The target was a DUF2190 domain-containing protein from Synergistota.

Target sequence: MSRQAMPVQAGRVINYLNPSDAAADIKVGDVVGLVSMCGISETNISKGATGAVVLEGVWEVKAVTNAAFAVGDVVYWNAENGYVTKTPTNNVFFGIVIEAKGTTAAKAKVMLGRVALITVNVTEAVDATQILEHTHDDTTGAVTLDVAATEWEVLPVPTAG

Starting minibinder sequence: SSVTYPVFVISLNPDASIEQVRRAALAALQARYPNSEIEEIEKLGENSEGYPVYFARVRREDN

Modelled complex:
């Protein structure tokens, strides 16, 4: 019995086929919508041709100029207008903001792709040998020994599509 | 072999030191992937709710 899956490549970069019926050629540095995520083209990719698309890294990208972004905000690519926005509807998941962006700034620094996010709650000094999980009262700030949250999320949650 | 990947860490305690955050994050990672290591961690800023957000580079055995 053969393997059900064979390795092809590490997956940081894929060979992307620009469909022959695409609206346009892809230019180097373009954001490419891949349905559930985005990539960045490393080369020009004519309609009907295949070229390299990068799926990871931190990128500076055009952003809306009417909303501030905070670190950790999820942003989505609007292909029609050519920018990232915090609005998920009709946009393609892009990544997670790594540097705050003021409302009118036209660019954002974003880590491309799905990134694991964990939430931790430390209420006191703790060393590694004493980290324990505890309940924490967020409304009163009651002092208990807390441990890291163990929650993992795949971000963003896909919109209906 | 091993894999490195980014993880964002949100601390609900703004007064926690980066070392406390590192240890809590490592405990959370090791609860799921026992051989995980944090190669580096740095503060990026605060999210929209005012909580500190850190970037961690995590290494995990890929077996």
């Amino acid at each position: 019995m053969s393997r059900q899956a064979m390795p092809v490549q590490a997956g940081r970069v894929i060979n992307y086929l620009n469909p022959s019926d695409a609206a346009a050629d892809i230019k180097v540095g373009d954001v490419v919508g891949l349905v559930s995520m985005c990539g960045i083209s490393e080369t020009n990719i004519s309609k009907g041709a295949t070229g390299a698309v990068v799926l990871e890294g931190v990128w500076e990208v055009k952003a809306v100029t009417n909303a501030a972004f905070a670190v950790g905000d999820v942003v989505y690519w609007n292909a029609e207008n050519g920018y990232v926005t915090k609005t998920p509807t009709n946009n393609v998941f892009f990544g997670i903001v790594i540097e705050a962006k003021g409302t009118t700034a036209a660019k954002a620094k974003v880590m491309l792709g799905r990134v694991a996010l964990i939430t931790v709650n430390v209420t006191e000094a703790v060393d590694a040998t004493q980290i324990l999980e505890h309940t924490h009262d967020d409304t009163t700030g009651a002092v208990t020994l807390d441990v890291a949250a163990t929650e993992w999320e795949v971000l963003p949650v896909p919109t209906a599509g | 072999s091993s894999v490195t990947y980014p993880v964002f860490v949100i601390s609900l305690n703004p007064d926690a030191s980066i070392e406390q955050v590192r240890r809590a994050a490592l405990a959370a990672l090791q609860a799921r992937y026992p051989n995980s290591e944090i190669e580096e961690i740095e503060k990026l800023g605060e999210n929209s709710e005012g909580y500190p957000v850190y970037f961690a580079r995590v290494r995990r055995e890929d077996n």

All structures and binding outcomes described here were computed, and none was measured.

The first candidate carried F8L in the binder's first strand, and binding was predicted to improve. F8 had rested against target G72, I96, I98, M111 and V115. Leucine touched only I96 and V115 of these, but kept the backbone hydrogen bonds to target A116 and I118. Since the packing became less extensive, the smaller aliphatic side chain may simply have fitted more comfortably than the ring. This candidate became the current lead.

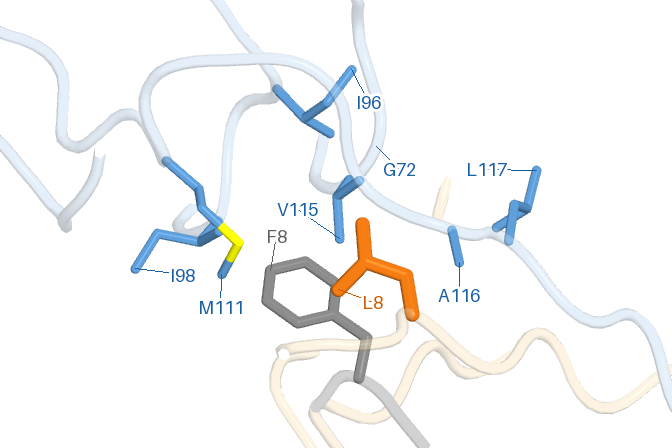
F8L beside target I96, I98, M111 and V115, with the old side chain in gray, the new one in orange and target residues in blue. Throughout, dashed lines are the polar contacts of just the one model drawn; the text counts only contacts that most of the models share.

If V7P and I10K were adopted together, the current lead was expected to remain by far the better binder. In the first strand, V7 had packed against target A116 and I118, and I10 against target L117. The candidate could not be placed reliably on the target. Proline lacks an amide hydrogen and tends to distort strands, which made it a plausible cause, although its effect was not separated from that of the lysine.

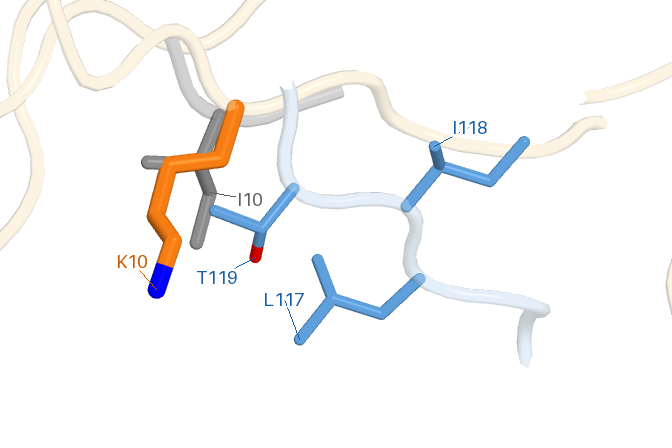
I10K, overlaid on the earlier pose, near target L117, I118 and T119.

For P6D, the predicted change in binding was a decrease. P6, in the first strand, had touched target M111 and V115, whereas aspartate reached only M111. A carboxylate is costly to remove from water, and these nonpolar neighbors probably offered little in return. The substitution was dropped.

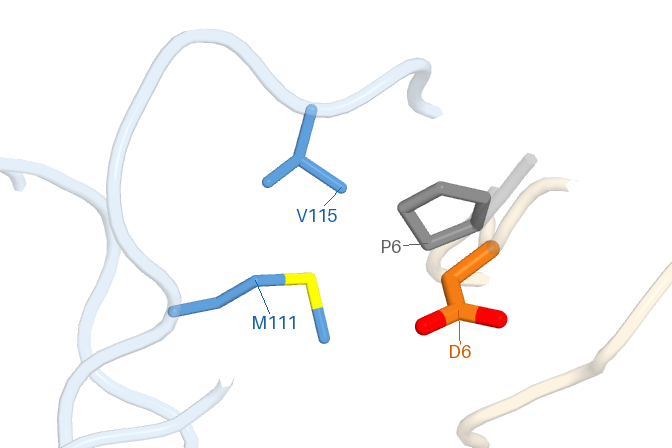
P6D beside target M111 and V115.

The candidate combining P6F, I10V and F55L was classified by the prediction as affinity-enhancing. F6 touched target M111 but not V115, and L55, in the third strand, kept its predecessor's contact with M111. V10 preserved both the packing against target L117 and the backbone hydrogen bonds to I118 and V120, while binder L8 lost contact with target I96. Rearranging the hydrophobic bulk around the methionine may have helped, but no single substitution could be credited. All three joined F8L in the current lead.

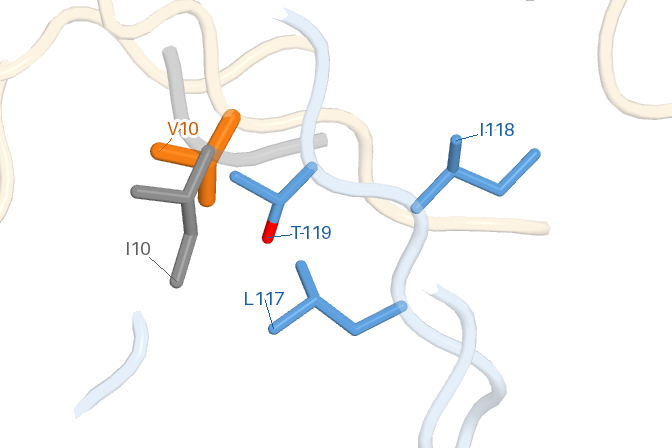
I10V beside target L117, I118 and T119.

With L12A, L29I and R32Y in place, the binder was predicted to fall far short of the current lead. L12, in the loop after the first strand, had lain against target T119 and N121. In the binder's helix, L29 had touched target I118 and W152, and R32 had also met W152. No dependable arrangement emerged for the candidate. Trimming the loop side chain or reshaping the helix surface could each have spoiled the fit, and none of the changes was kept.

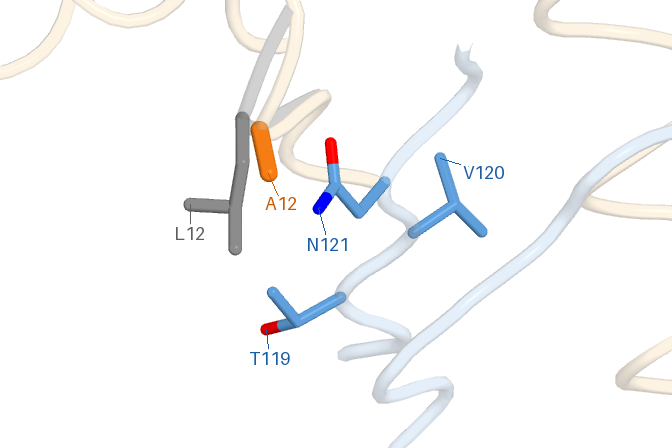
L12A, overlaid on the earlier pose, near target T119, V120 and N121.

Modelled binding with N13W worsened sharply. N13, in the same binder loop, had packed against target V122 and formed a hydrogen bond to its backbone. The candidate's position on the target was uncertain, but a bulky indole would probably have struggled to reproduce the bonding geometry of a small amide.

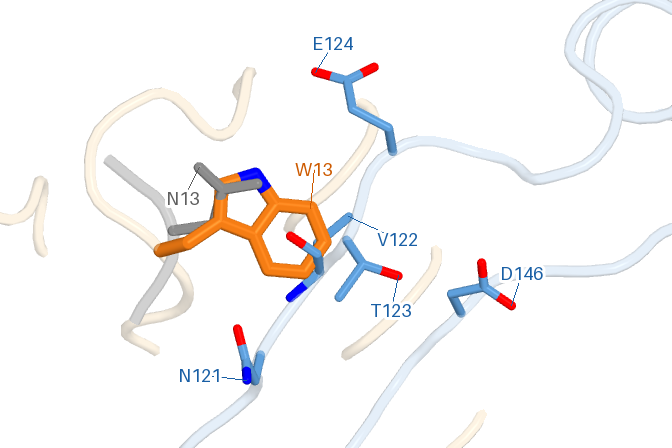
N13W, overlaid on the earlier pose, near target N121, V122 and T123.

Had N13A gone ahead instead, the current lead would again have been much the better binder, according to the prediction. Alanine could form no side-chain hydrogen bond to target V122, and no convincing complex was found. Because a small replacement fared poorly as well as a large one, loss of the asparagine's interaction was a likelier explanation than crowding alone. N13 stayed.

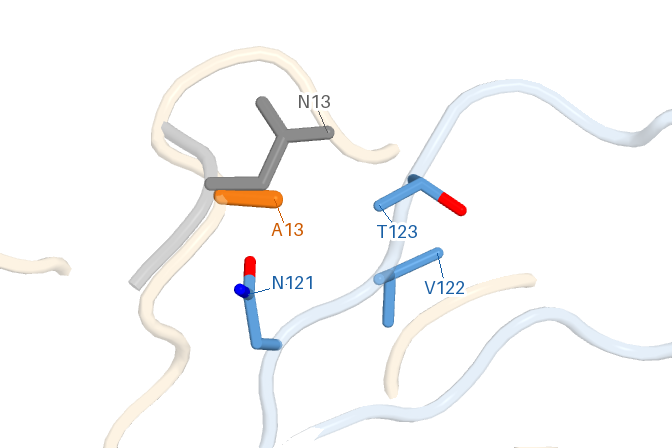
N13A, overlaid on the earlier pose, beside target N121, V122 and T123.

The computed effect of L8A was a large decrease in binding. In the current lead, L8 packed against target V115 while its backbone paired with A116 and I118. Alanine could in principle make the same backbone bonds, yet the candidate had no well-defined placement. Taken with F8L, this suggested a preferred size at position 8, with leucine filling space that a methyl group left empty. Leucine was retained.

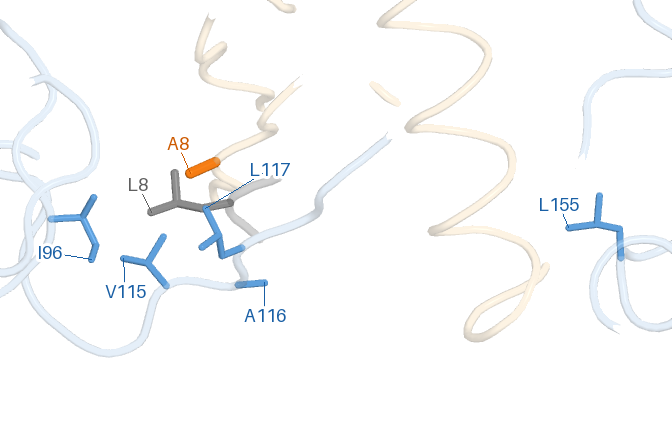
L8A among target I96, V115, A116 and L117.

L44F was classed as strongly affinity-reducing in the prediction and was set aside. L44, in the binder's second strand, had nestled against the target loop residues V71 and I98. Phenylalanine preserved the hydrophobic character, but the resulting complex was too uncertain to interpret. Its larger, flat ring may have been the wrong shape for a patch that accommodated leucine.

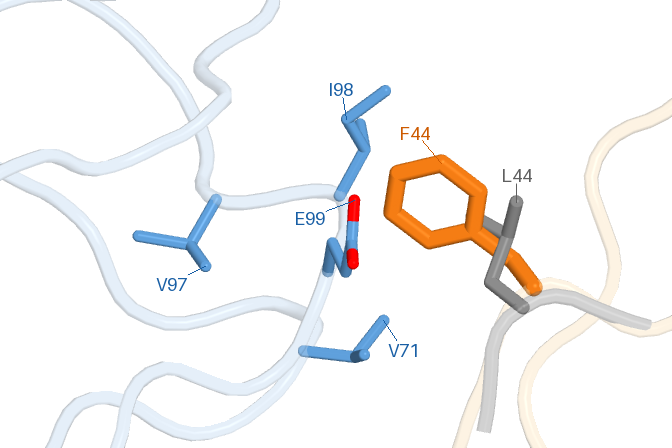
L44F, overlaid on the earlier pose, near target V71 and I98.

With N13S, A16G and A28I in place, the binder was expected to underperform the current lead by a wide margin. Loop residues N13 and A16 had both contacted target V122, while A28 in the helix only grazed target I118 and W152. The new contacts could not be assigned reliably. Serine has a shorter reach than asparagine, glycine loosens a loop, and isoleucine adds bulk, so any of the three might have contributed. None was carried forward.

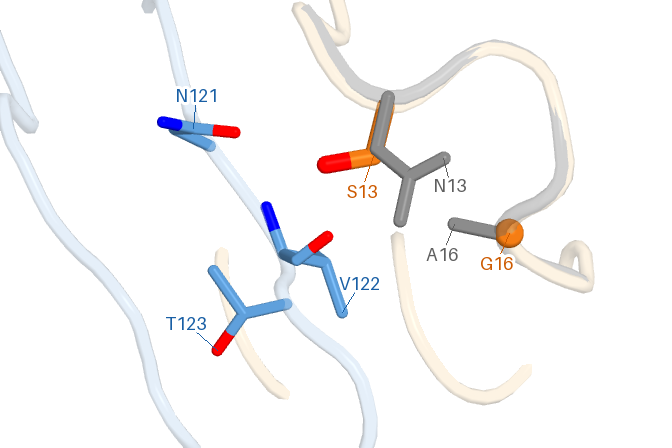
N13S and A16G, overlaid on the earlier pose, near target N121, V122 and T123.

Predicted binding with V10T worsened greatly. Threonine kept the backbone hydrogen bonds to target I118 and V120, but its side chain met T119 instead of L117, and the binder shifted on the target. Binder L8 gained contact with target L117 and binder V9 with target I118, while L29 in the helix lost target I118 and W152. Threonine is nearly the same shape as valine, with a hydroxyl replacing a methyl group, so the penalty may have reflected this wider rearrangement more than the local fit. The current lead was unchanged.

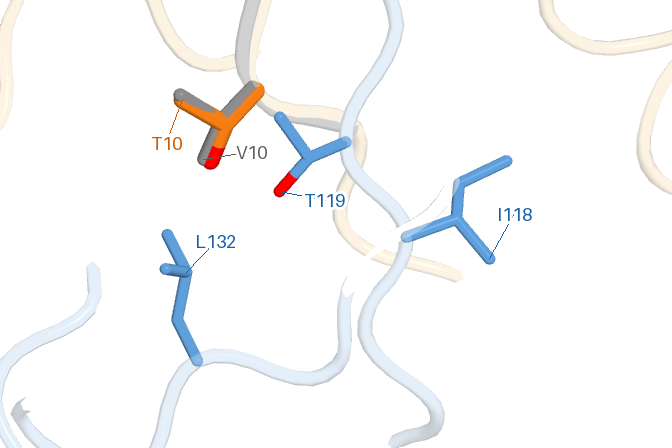
V10T, with the old binder overlaid on the new pose, near target I118, T119 and L132.

If V7Y, V9G and E46F were introduced, the current lead was predicted to stay well ahead. V7 had packed against target A116 and I118, and V9 against target V120, whereas E46 in the second strand scarcely reached target A70 and V71. The candidate yielded no trustworthy binding geometry. Glycine removes side-chain packing and favors strands much less than valine does, but the two new aromatic rings could also have interfered.

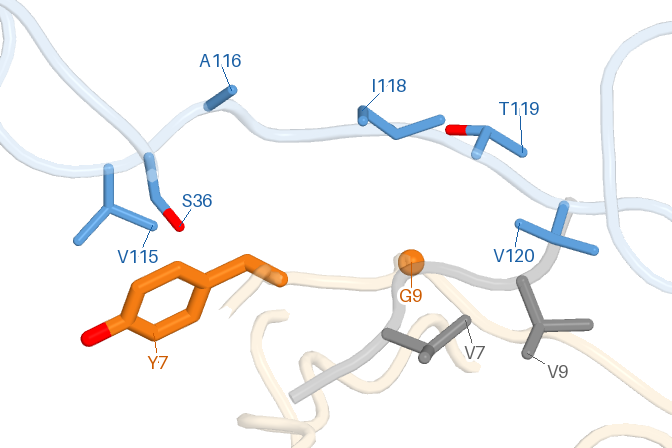
V7Y and V9G near target A116, I118 and V120.

For A28S, the modelled change in binding was a steep decrease, and alanine was kept. This helix position had made only marginal contact with target I118 and W152, yet with serine the binder could not be positioned with confidence. The contacts did not explain so large an effect. A hydroxyl may have been unwelcome in nonpolar surroundings, or serine may have weakened the helix.

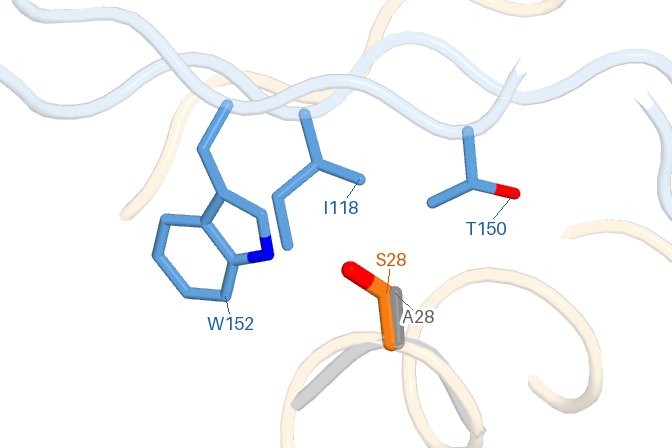
A28S, overlaid on the earlier pose, near target I118, T150 and W152.

The pair V10T and L12I was predicted to be strongly affinity-reducing and was discarded. V10 had touched target L117, and L12 had touched target T119 and N121, with both binder backbones bonded to target V120. No clear binding mode remained. Since V10T had already fared very poorly alone, this candidate revealed little about isoleucine at position 12.

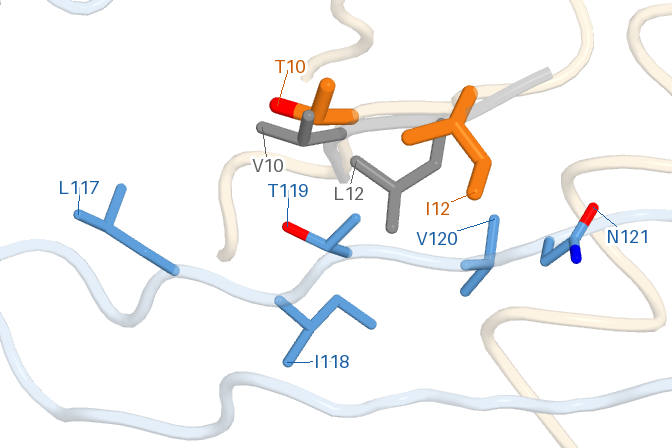
V10T and L12I along target L117 to N121.

Carrying N13L, L29Q and L44F, the binder fell far behind the current lead in computed binding. These substitutions altered the loop's hydrogen bond partner for target V122, the helix surface facing target I118 and W152, and the second strand's contact with target V71 and I98. The complex was poorly defined. Leucine resembles asparagine in size but lacks its amide, and glutamine brought polarity to a hydrophobic contact. However, L44F alone had been enough for a large predicted loss, so neither could be judged separately.

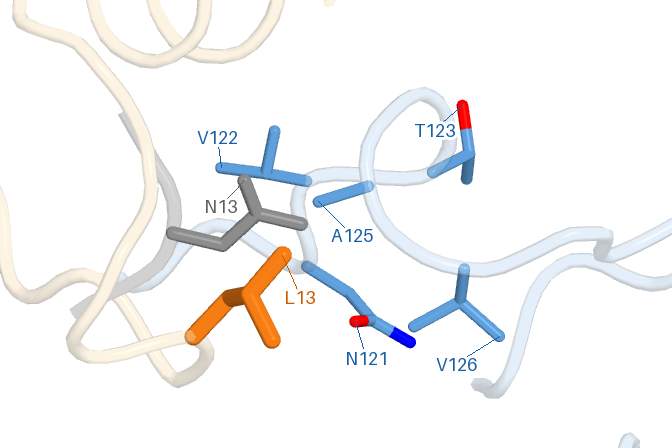
N13L near target N121, V122 and T123.

Binding with V10K and Q20N was predicted to improve. K10 kept the backbone hydrogen bonds to target I118 and V120 and packed against T119 in place of L117. In the helix, the shorter N20 maintained the contact with target V122, while elsewhere binder V7 lost target I118. Threonine at position 10 had also met T119, so that contact alone did not explain the gain. Lysine's long, flexible chain may have lain along the target with its charge in water, although the benefit could equally have come from Q20N. The result also pointed toward proline as the difficulty in the earlier V7P and I10K candidate. Both V10K and Q20N entered the current lead.

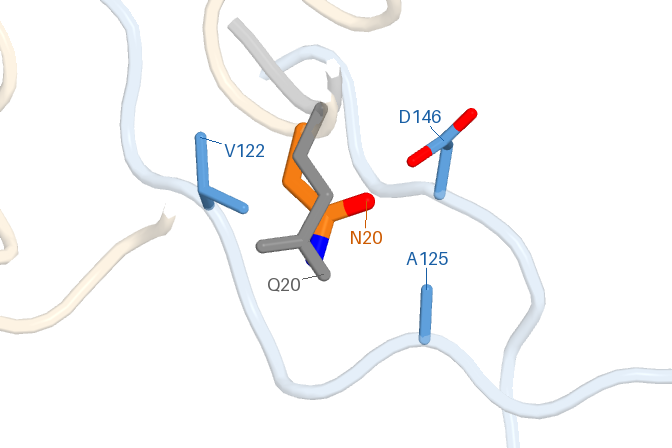
Q20N near target V122, A125 and D146.

Had L12I, V21T and N47H been accepted, the current lead would have been much the stronger binder by prediction. L12 had packed against target T119 and N121. V21 in the helix only brushed target V120 and V122, and N47 in the second strand lay at the fringe of target A70 and V71. The candidate had no reliable placement. Moving the branch point of residue 12 nearer the backbone may have disturbed the loop, but L12I was never tested alone.

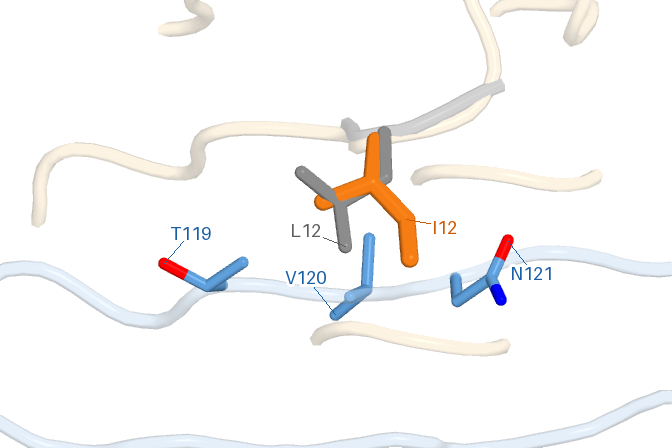
L12I, overlaid on the earlier pose, beside target T119, V120 and N121.

The best design overall was therefore the one carrying P6F, F8L, I10K, Q20N and F55L relative to the start, with position 10 having passed through valine. It was predicted to bind far better than the starting design, and its interface was modelled with confidence.

Final sequence: SSVTYFVLVKSLNPDASIENVRRAALAALQARYPNSEIEEIEKLGENSEGYPVYLARVRREDN

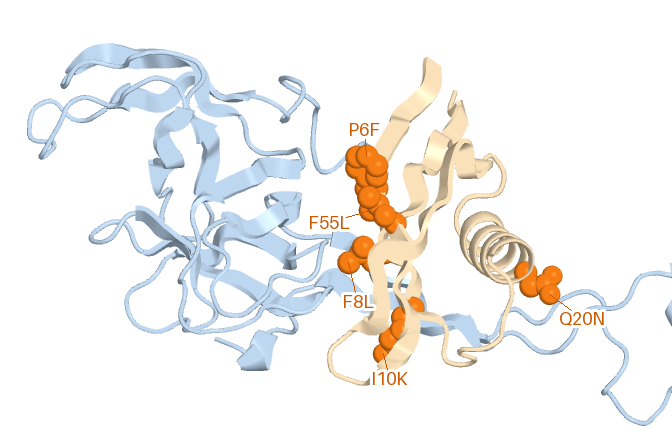
The final complex, with the target in pale blue, the binder in pale orange and side chains that differ from the start as orange spheres.

The predictions favored a binder that paired a strand with the target's own, using the backbone of binder positions 8, 10 and 12 to bond with target A116, I118 and V120. Leucine suited position 8 better than phenylalanine or alanine. Position 10 accepted isoleucine, valine or, alongside N20, lysine, but threonine was strongly disfavored. Just beyond the strand, the preferred loop retained L12 against target T119 and N121, and N13 for its hydrogen bond to the backbone of target V122.

Around this pairing, the favored contacts were largely hydrophobic. Binder F6 and L55 met target M111, binder V7 and V9 met target A116 and V120, binder L44 met target V71 and I98, and binder L29 met target I118 and W152. The predictions argued against aspartate at position 6, phenylalanine at 44, serine at 28 and replacement of N13. Proline or glycine at positions 7 and 9, respectively, also appeared best avoided, although that evidence came only from combined substitutions.